Researcher: The target is a DUF2924 domain-containing protein from Alphaproteobacteria: MRADRDRPITGTRLLREWQGVEQVVTVTADGFEWQGRPYKSLSAIARAITGTRWNGWVFFGLRNHRGRT

The starting nanobody, numbered sequentially rather than by an antibody scheme, is: QVQLQESGGGLVQAGGSLRLSCAASGHSFSKYDMGWFRQAPGKEREFVGAINPDGGIKSYADSVKDRFTISRDNAKNTVYLEMNNLKPEDTAVYYCAADGSGNLERIIRGEADYWGQGTQVTVSS

The two are predicted to dock like this:
């Protein structure tokens, strides 16, 4: 389980290229911002970007699981 | 083992631009998360920007957003920091870092396996 205090400092920008488009997320005091809209989690943003479920921390490269398939 | 060497620092006027390079020697450069940090006199070292192995994921500190761009060239084992619209508060020693954990957040938190020697950037008003 990931604690909220592990999230990057407010104002940090997270960028991920997806299907040729650079997606930009800003870490906010209450969560995250993507495309000018607030989100409570990176997973919700990743789902909005891709249309599928993702671990948002994995999607933005912040965490990785060794040995994953 | 990875050795990192920064270059491109110097004196520049406010509003100016500068490009830093970090040449990596050693094996498996293409597998490392890479980052840039800076440390001004009397301050703690702070995160500037990070980039994952294929360049598709990047992160920037709020203080440098929209002014700095991180990139990498895995064929040349080099990571870059393009700095635009420089301000006197950007004056610092800039450090290149490499981390092999696969967790880019380690770099964002200020942690890495290997560190360069640093290059001085001085922005005059």
């Amino acid at each position: 389980m990931r604690a909220d205090r592990d999230r990057p400092i407010t104002g940090t920008r997270l960028l991920r290229e997806w299907q040729g488009v650079e997606q930009v997320v800003t870490v906010t005091a209450d969560g995250f911002e993507w495309q000018g809209r607030p989100y409570k989690s990176l997973s919700a943003i990743a789902r909005a970007i891709t249309g599928t479920r993702w671990n948002g921390w994995v999607f933005f490269g912040l965490r990785n699981h060794r040995g994953r398939t | 083992q990875v050795q990192l060497q920064e270059s491109g620092g110097g004196l520049v006027q406010a509003g100016g631009s500068l490009r830093l390079s970090c040449a990596a020697s050693g094996h498996s450069f293409s597998k490392y998360d890479m980052g840039w940090f800076r440390q001004a006199p009397g301050k703690e070292r702070e995160f500037v920007g990070a980039i994952n192995p294929d360049g598709g994921i990047k992160s920037y500190a709020d203080s440098v957003k929209d002014r700095f761009t991180i990139s990498r060239d895995n064929a040349k084992n080099t990571v870059y920091l393009e700095m635009n619209n420089l301000k006197p508060e950007d004056t610092a020693v800039y450090y290149c870092a490499a981390d092999g954990s696969g967790n880019l957040e380690r770099i964002i938190r200020g942690e890495a396996d290997y560190w360069g020697q640093g290059t001085q950037v001085t922005v005059s008003s």

Where do they meet?

Modeller: CDR2 and the adjoining framework run along the target's R13 to E17 strand, held largely by backbone hydrogen bonds. CDR3 follows the target's loop from G61 to R66. All the structures and outcomes here are computational predictions about the interface, not measurements.

Researcher: What does N103A do in CDR3?

Modeller: Predicted binding stays about level. Alanine gives up asparagine's hydrogen bond to the backbone of target N64 but still rests against target R63, so that bond seems dispensable. The starting sequence remains the working design.

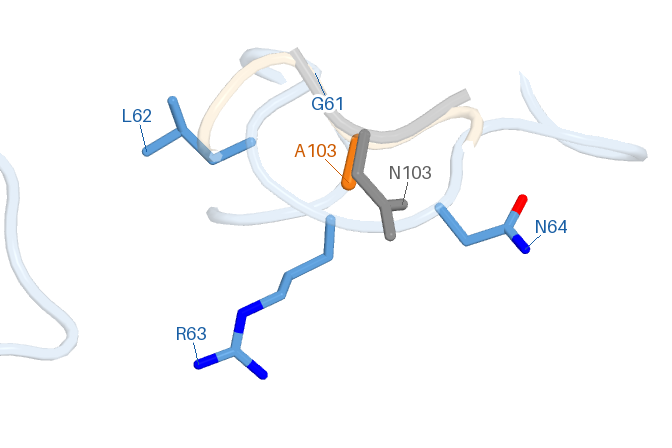
N103A beside target G61 to N64, with the old side chain gray, the new one orange and target residues blue. The close-ups each come from a single predicted structure, whose polar contacts are dashed; the discussion ignores those that don't recur across predictions.

Researcher: And G56L+S59T+N103A, which adds two CDR2 changes?

Modeller: Computed binding goes up, and this becomes the working design. L56 keeps the backbone bond to target E17 and adds side-chain contact that glycine cannot offer. T59 trades a hydrogen bond to the target's R13 backbone for contact with its L14. In CDR3, S101 gains a backbone bond to target N64, and L104 settles against target G61. Since N103A alone is neutral, the CDR2 changes probably contribute, though their shares are unknown.

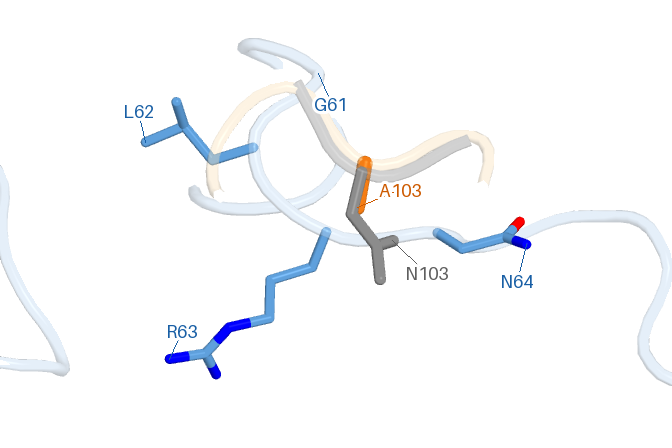
The N103A change in this mutant, with target G61 to N64.

Researcher: What about T59S+A103R?

Modeller: That is predicted to diminish binding. S59 returns to the target's R13 backbone and leaves its L14. R103 only brushes the loop, where alanine sat against target R63, and a positive charge may be unwelcome there. Although binder I108 gains contact with target P8, the backbone bonds from S101 to target N64 and E105 to target L62 disappear.

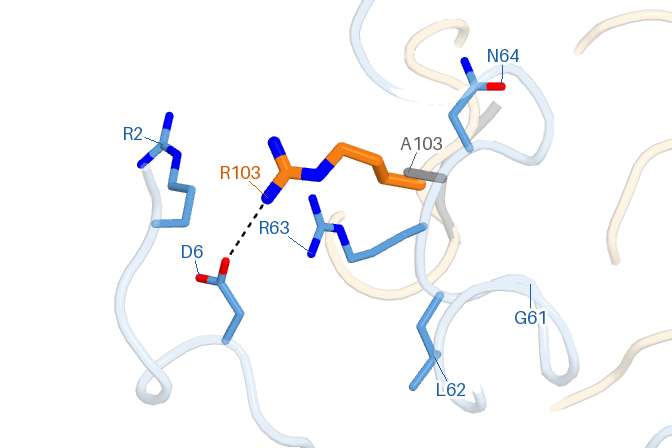
A103R with target R2, D6 and G61 to N64.

Researcher: How does A103L+R109L fare, both in CDR3?

Modeller: Predicted affinity falls sharply, and no reliable binding arrangement emerges. In the working design A103 touches target R63, while R109 only grazes target R5. Leucine adds bulk at one position and removes charge at the other, but the contacts don't reveal which matters.

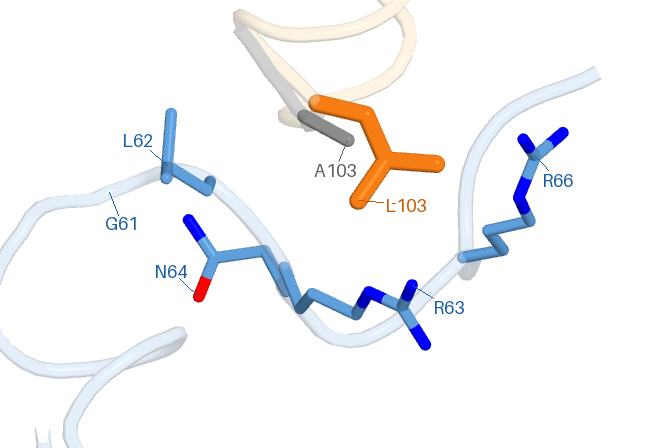
A103L with target G61 to N64 and R66.

Researcher: What happens with K58W in CDR2?

Modeller: It brings a large predicted loss, with the nanobody's placement left uncertain. K58 pairs with target L15 backbone to backbone, which tryptophan could do in principle. Its bulky ring, or the loss of lysine's charge, may disturb the surroundings of that pairing.

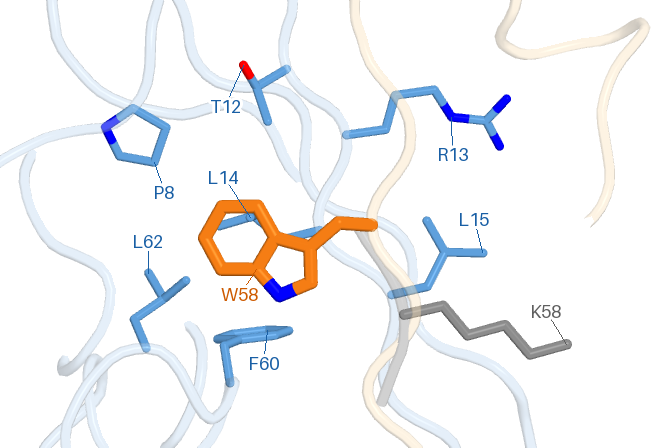
K58W laid onto the earlier design's pose, with target P8, T12 to L15, F60 and L62.

Researcher: And L56R+I57S, also in CDR2?

Modeller: Computed binding hardly moves, so the working design stands. R56 keeps leucine's contacts with target E17 and adds a salt bridge. S57 is too small to reproduce isoleucine's fit against target R16, F60 and G61. A favorable charge pair may be offsetting lost hydrophobic contact.

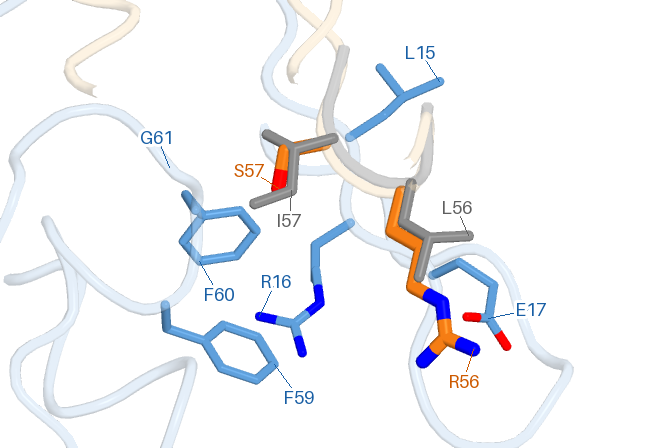
L56R+I57S with target L15 to E17 and F59 to G61.

Researcher: What about L56F+K58L+L104F, spanning both loops?

Modeller: This is expected to hurt badly, and the complex cannot be modelled with confidence. The original residues all make backbone bonds, to target E17, L15 and G61 respectively, and L104 also nestles against target G61 and L62. Aromatic rings might crowd these close approaches, but no single change can be blamed.

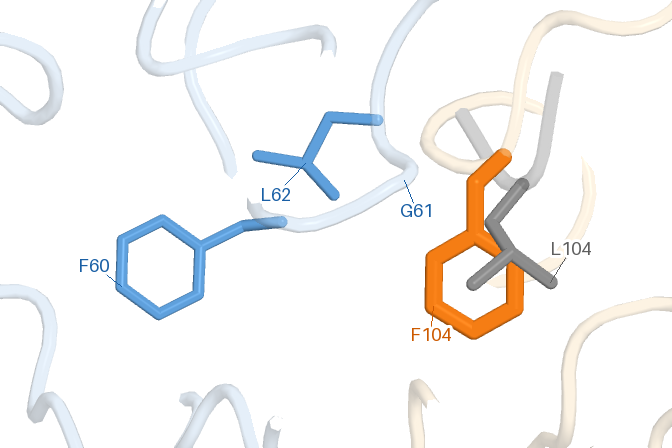
L104F with target F60, G61 and L62.

Researcher: How about G102V+L104K in CDR3?

Modeller: Computed binding goes down steeply. V102 makes a backbone bond to target N64, which glycine only skimmed, but K104 loses the bond to target G61 and scarcely reaches L62. Binder A103 and E105 lose their contact and salt bridge, respectively, with target R63. R109 picks up target R5 and D6, while E105 ends up near the like-charged D6. Lysine may suit leucine's hydrophobic spot poorly, though valine could also be reshaping the loop.

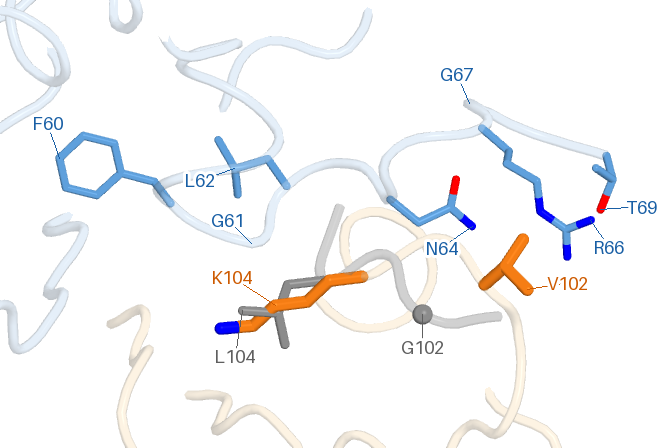
G102V+L104K with target F60 to L62, N64, R66, G67 and T69.

Researcher: And K58D+E105D, one change in each loop?

Modeller: A large loss is predicted, without a trustworthy model of the complex. K58D reverses the charge at the position paired with target L15. E105D shortens a side chain that lies against target L62 and forms a salt bridge with R63. Either could be responsible.

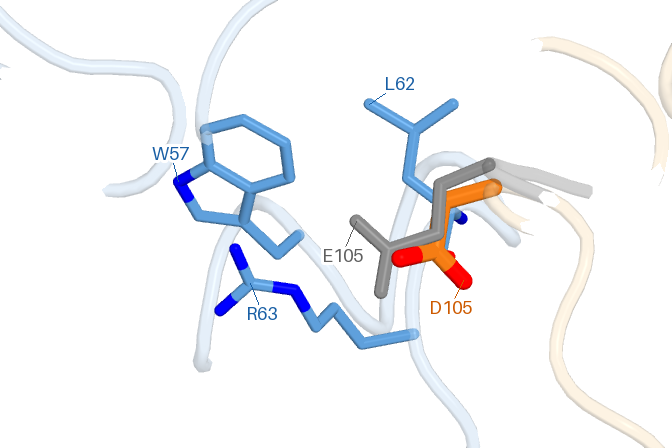
E105D laid onto the earlier design's pose, with target W57, L62 and R63.

Researcher: What does S101L do in CDR3?

Modeller: Predicted affinity is essentially unchanged, and the working design keeps serine. Both residues bond to target N64 through their own backbone, which probably explains why the side chain matters little.

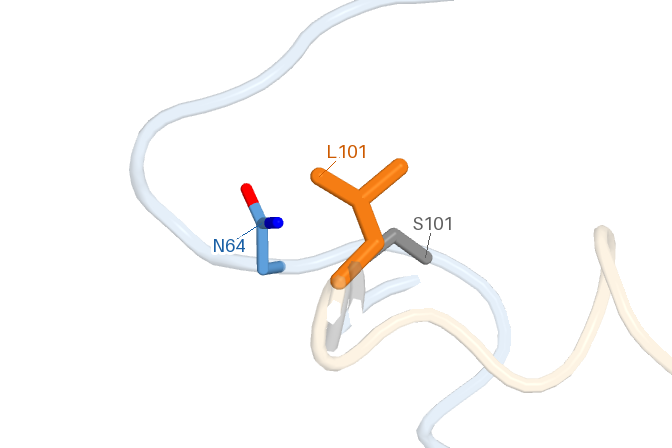
S101L beside target N64.

Researcher: What about L56Q+I57V+L104P?

Modeller: Predicted affinity drops a long way, and the binding geometry is uncertain. Glutamine makes the contact with target E17 more polar, and valine trims the side chain lying against target R16, F60 and G61. Proline has no backbone NH and restricts the loop, so it could disrupt position 104's pairing with target G61. These remain untested suspects individually.

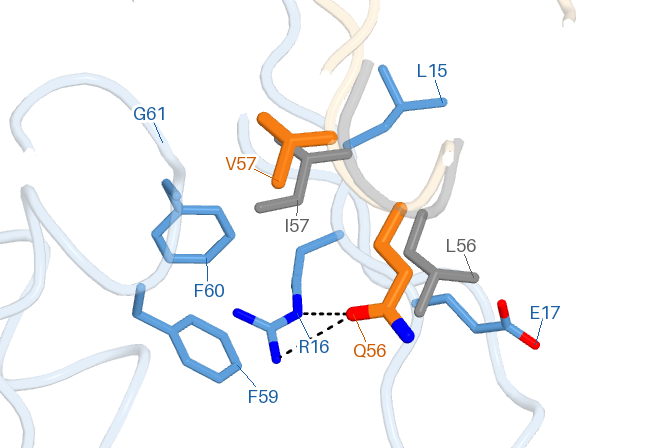
L56Q+I57V with target L15 to E17 and F59 to G61.

Researcher: And T59Q+A103L?

Modeller: They are predicted to diminish binding greatly, leaving no dependable placement. Both enlarge compact residues, T59 against target L14 and A103 against target R63. A103L has now appeared in two such mutants, which suggests limited room, but it has a companion each time.

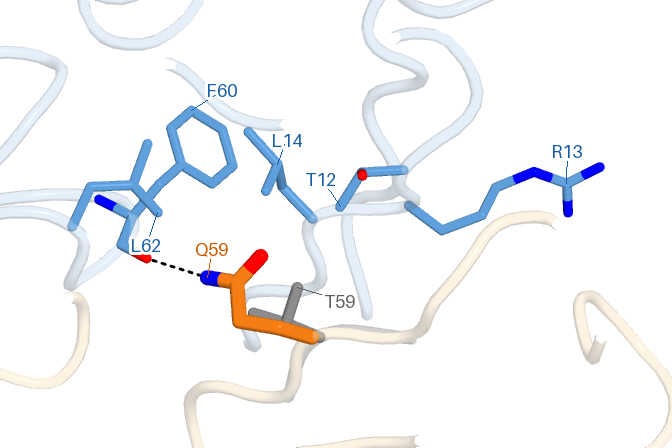
T59Q with target T12 to L14, F60 and L62.

Researcher: How does L56V+I108V come out, shortening a side chain in each loop?

Modeller: It is a large predicted loss. V56 retains the backbone bond to target E17 but loses the side-chain contact. Position 108 goes from grazing target L62 to grazing P8. Reach at 56 may matter, though such modest contact differences don't fully explain the drop.

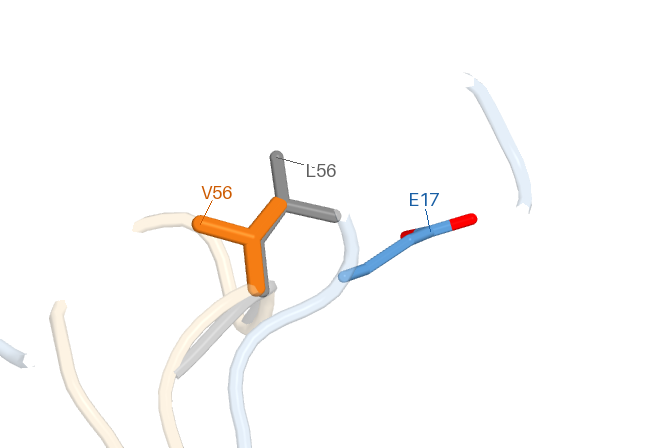
L56V beside target E17.

Researcher: What about I57M+K58L+R109D?

Modeller: Computed binding goes far down, with no convincing arrangement of the pair. Flexible methionine replaces the branched residue against target R16, F60 and G61. The mutant also removes the charge at 58, opposite target L15, and reverses it at 109, near target R5. Every replacement of K58 so far accompanies a large predicted loss, though only tryptophan appears alone.

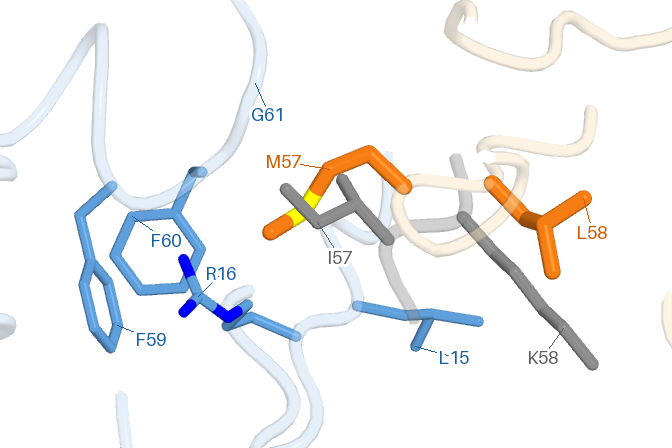
I57M+K58L with target L15, R16 and F59 to G61.

Researcher: And the CDR3 neighbors A103Y+L104S?

Modeller: Together they are expected to hurt severely, and the modelled complex is unreliable. Tyrosine puts a large ring where alanine meets target R63, while serine removes the hydrophobic side chain against target G61 and L62. Crowding and lost contact are both plausible.

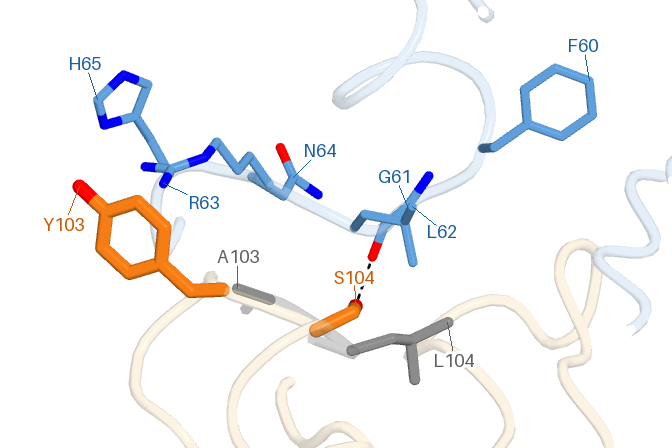
A103Y+L104S with target F60 to H65.

Researcher: What does E105L do?

Modeller: It is predicted to boost binding and joins the working design. The salt bridge to target R63 goes, but leucine keeps the backbone bond and side-chain contact with target L62 and also reaches D6 and P8. Binder R109 gains a salt bridge to target D6. A hydrophobic residue seems to suit the space between proline and leucine, and removing a negative charge may ease the approach to D6.

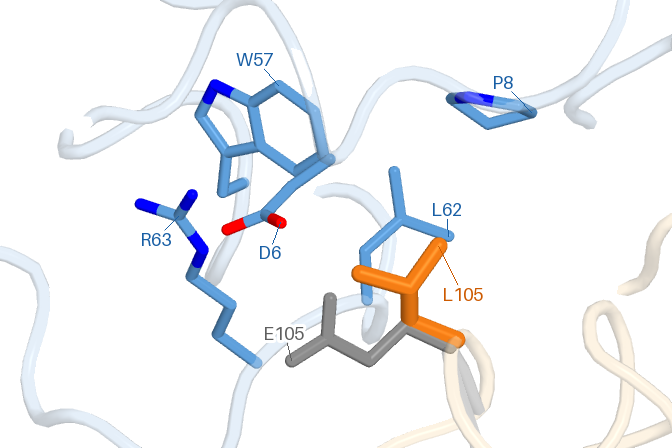
E105L with target D6, P8, W57, L62 and R63.

Researcher: And G102Q+R109H in CDR3?

Modeller: Predicted affinity rises, so both enter the working design. Q102, like glycine, only skims target G61, R63 and N64. H109 gives up arginine's interactions with target D6, instead lying against R5 and bonding to the R7 backbone. Binder E111 gains a salt bridge with target R5, and L105 reaches target R7. T59 switches from target L14 to the R13 backbone. The closer fit to the target's N-terminal loop may explain the gain, but neither change is isolated.

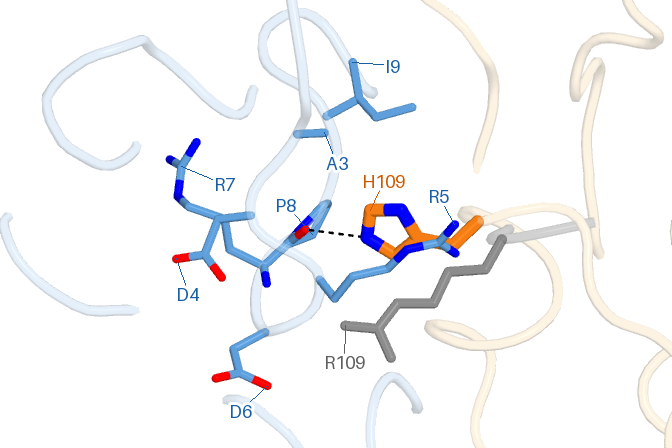
R109H with target A3 to I9.

Researcher: What about L104V+I108W?

Modeller: Computed binding goes down heavily, and the nanobody's position becomes doubtful. Valine shortens the side chain against target G61 and L62, while tryptophan greatly enlarges one that now rests on target P8. Either could spoil the fit, and the working design keeps neither.

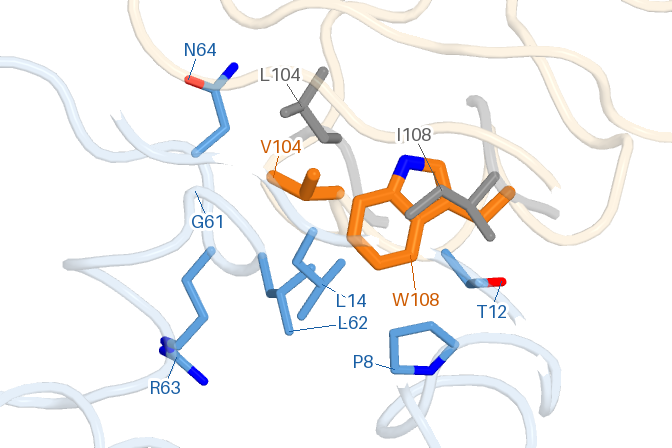
L104V+I108W with target P8, T12, L14 and G61 to N64.

Researcher: Which design is best overall?

Modeller: The one carrying G56L+S59T+G102Q+N103A+E105L+R109H. Its predicted binding is far better than the start's, and its interface is modelled with confidence. The sequence is: QVQLQESGGGLVQAGGSLRLSCAASGHSFSKYDMGWFRQAPGKEREFVGAINPDGLIKTYADSVKDRFTISRDNAKNTVYLEMNNLKPEDTAVYYCAADGSQALLRIIHGEADYWGQGTQVTVSS

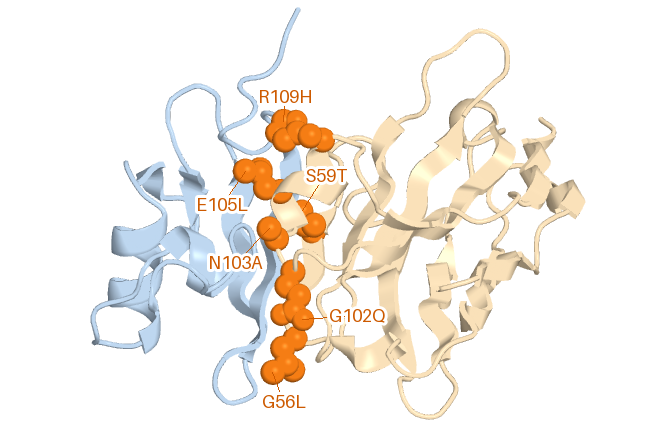
The whole final complex, with the target pale blue, the binder pale orange and side chains that differ from the start as orange spheres.

Researcher: What does this target want from a binder?

Modeller: The predictions favor backbone pairing along two stretches: binder 56, 58 and 60 with target E17, L15 and R13, and binder 104 and 105 with target G61 and L62.

In CDR2, they favor leucine at 56 against target E17, with arginine a possible alternative, then a branched hydrophobic residue at 57 against target F60, lysine at 58 and compact threonine at 59. In CDR3, they favor a small residue at 103 and leucines at 104 and 105, with leucine outperforming the salt-bridging glutamate at 105. Binder I108, H109 and E111 offer hydrophobic, hydrogen-bonding and acidic partners for target P8, R7 and R5, respectively. Position 101 accepts serine or leucine.

They disfavor tryptophan at 58 most directly. Other replacements of K58, bulky residues at 103 and any tried substitute for L104 also look best avoided, though that evidence comes from mutants with several changes.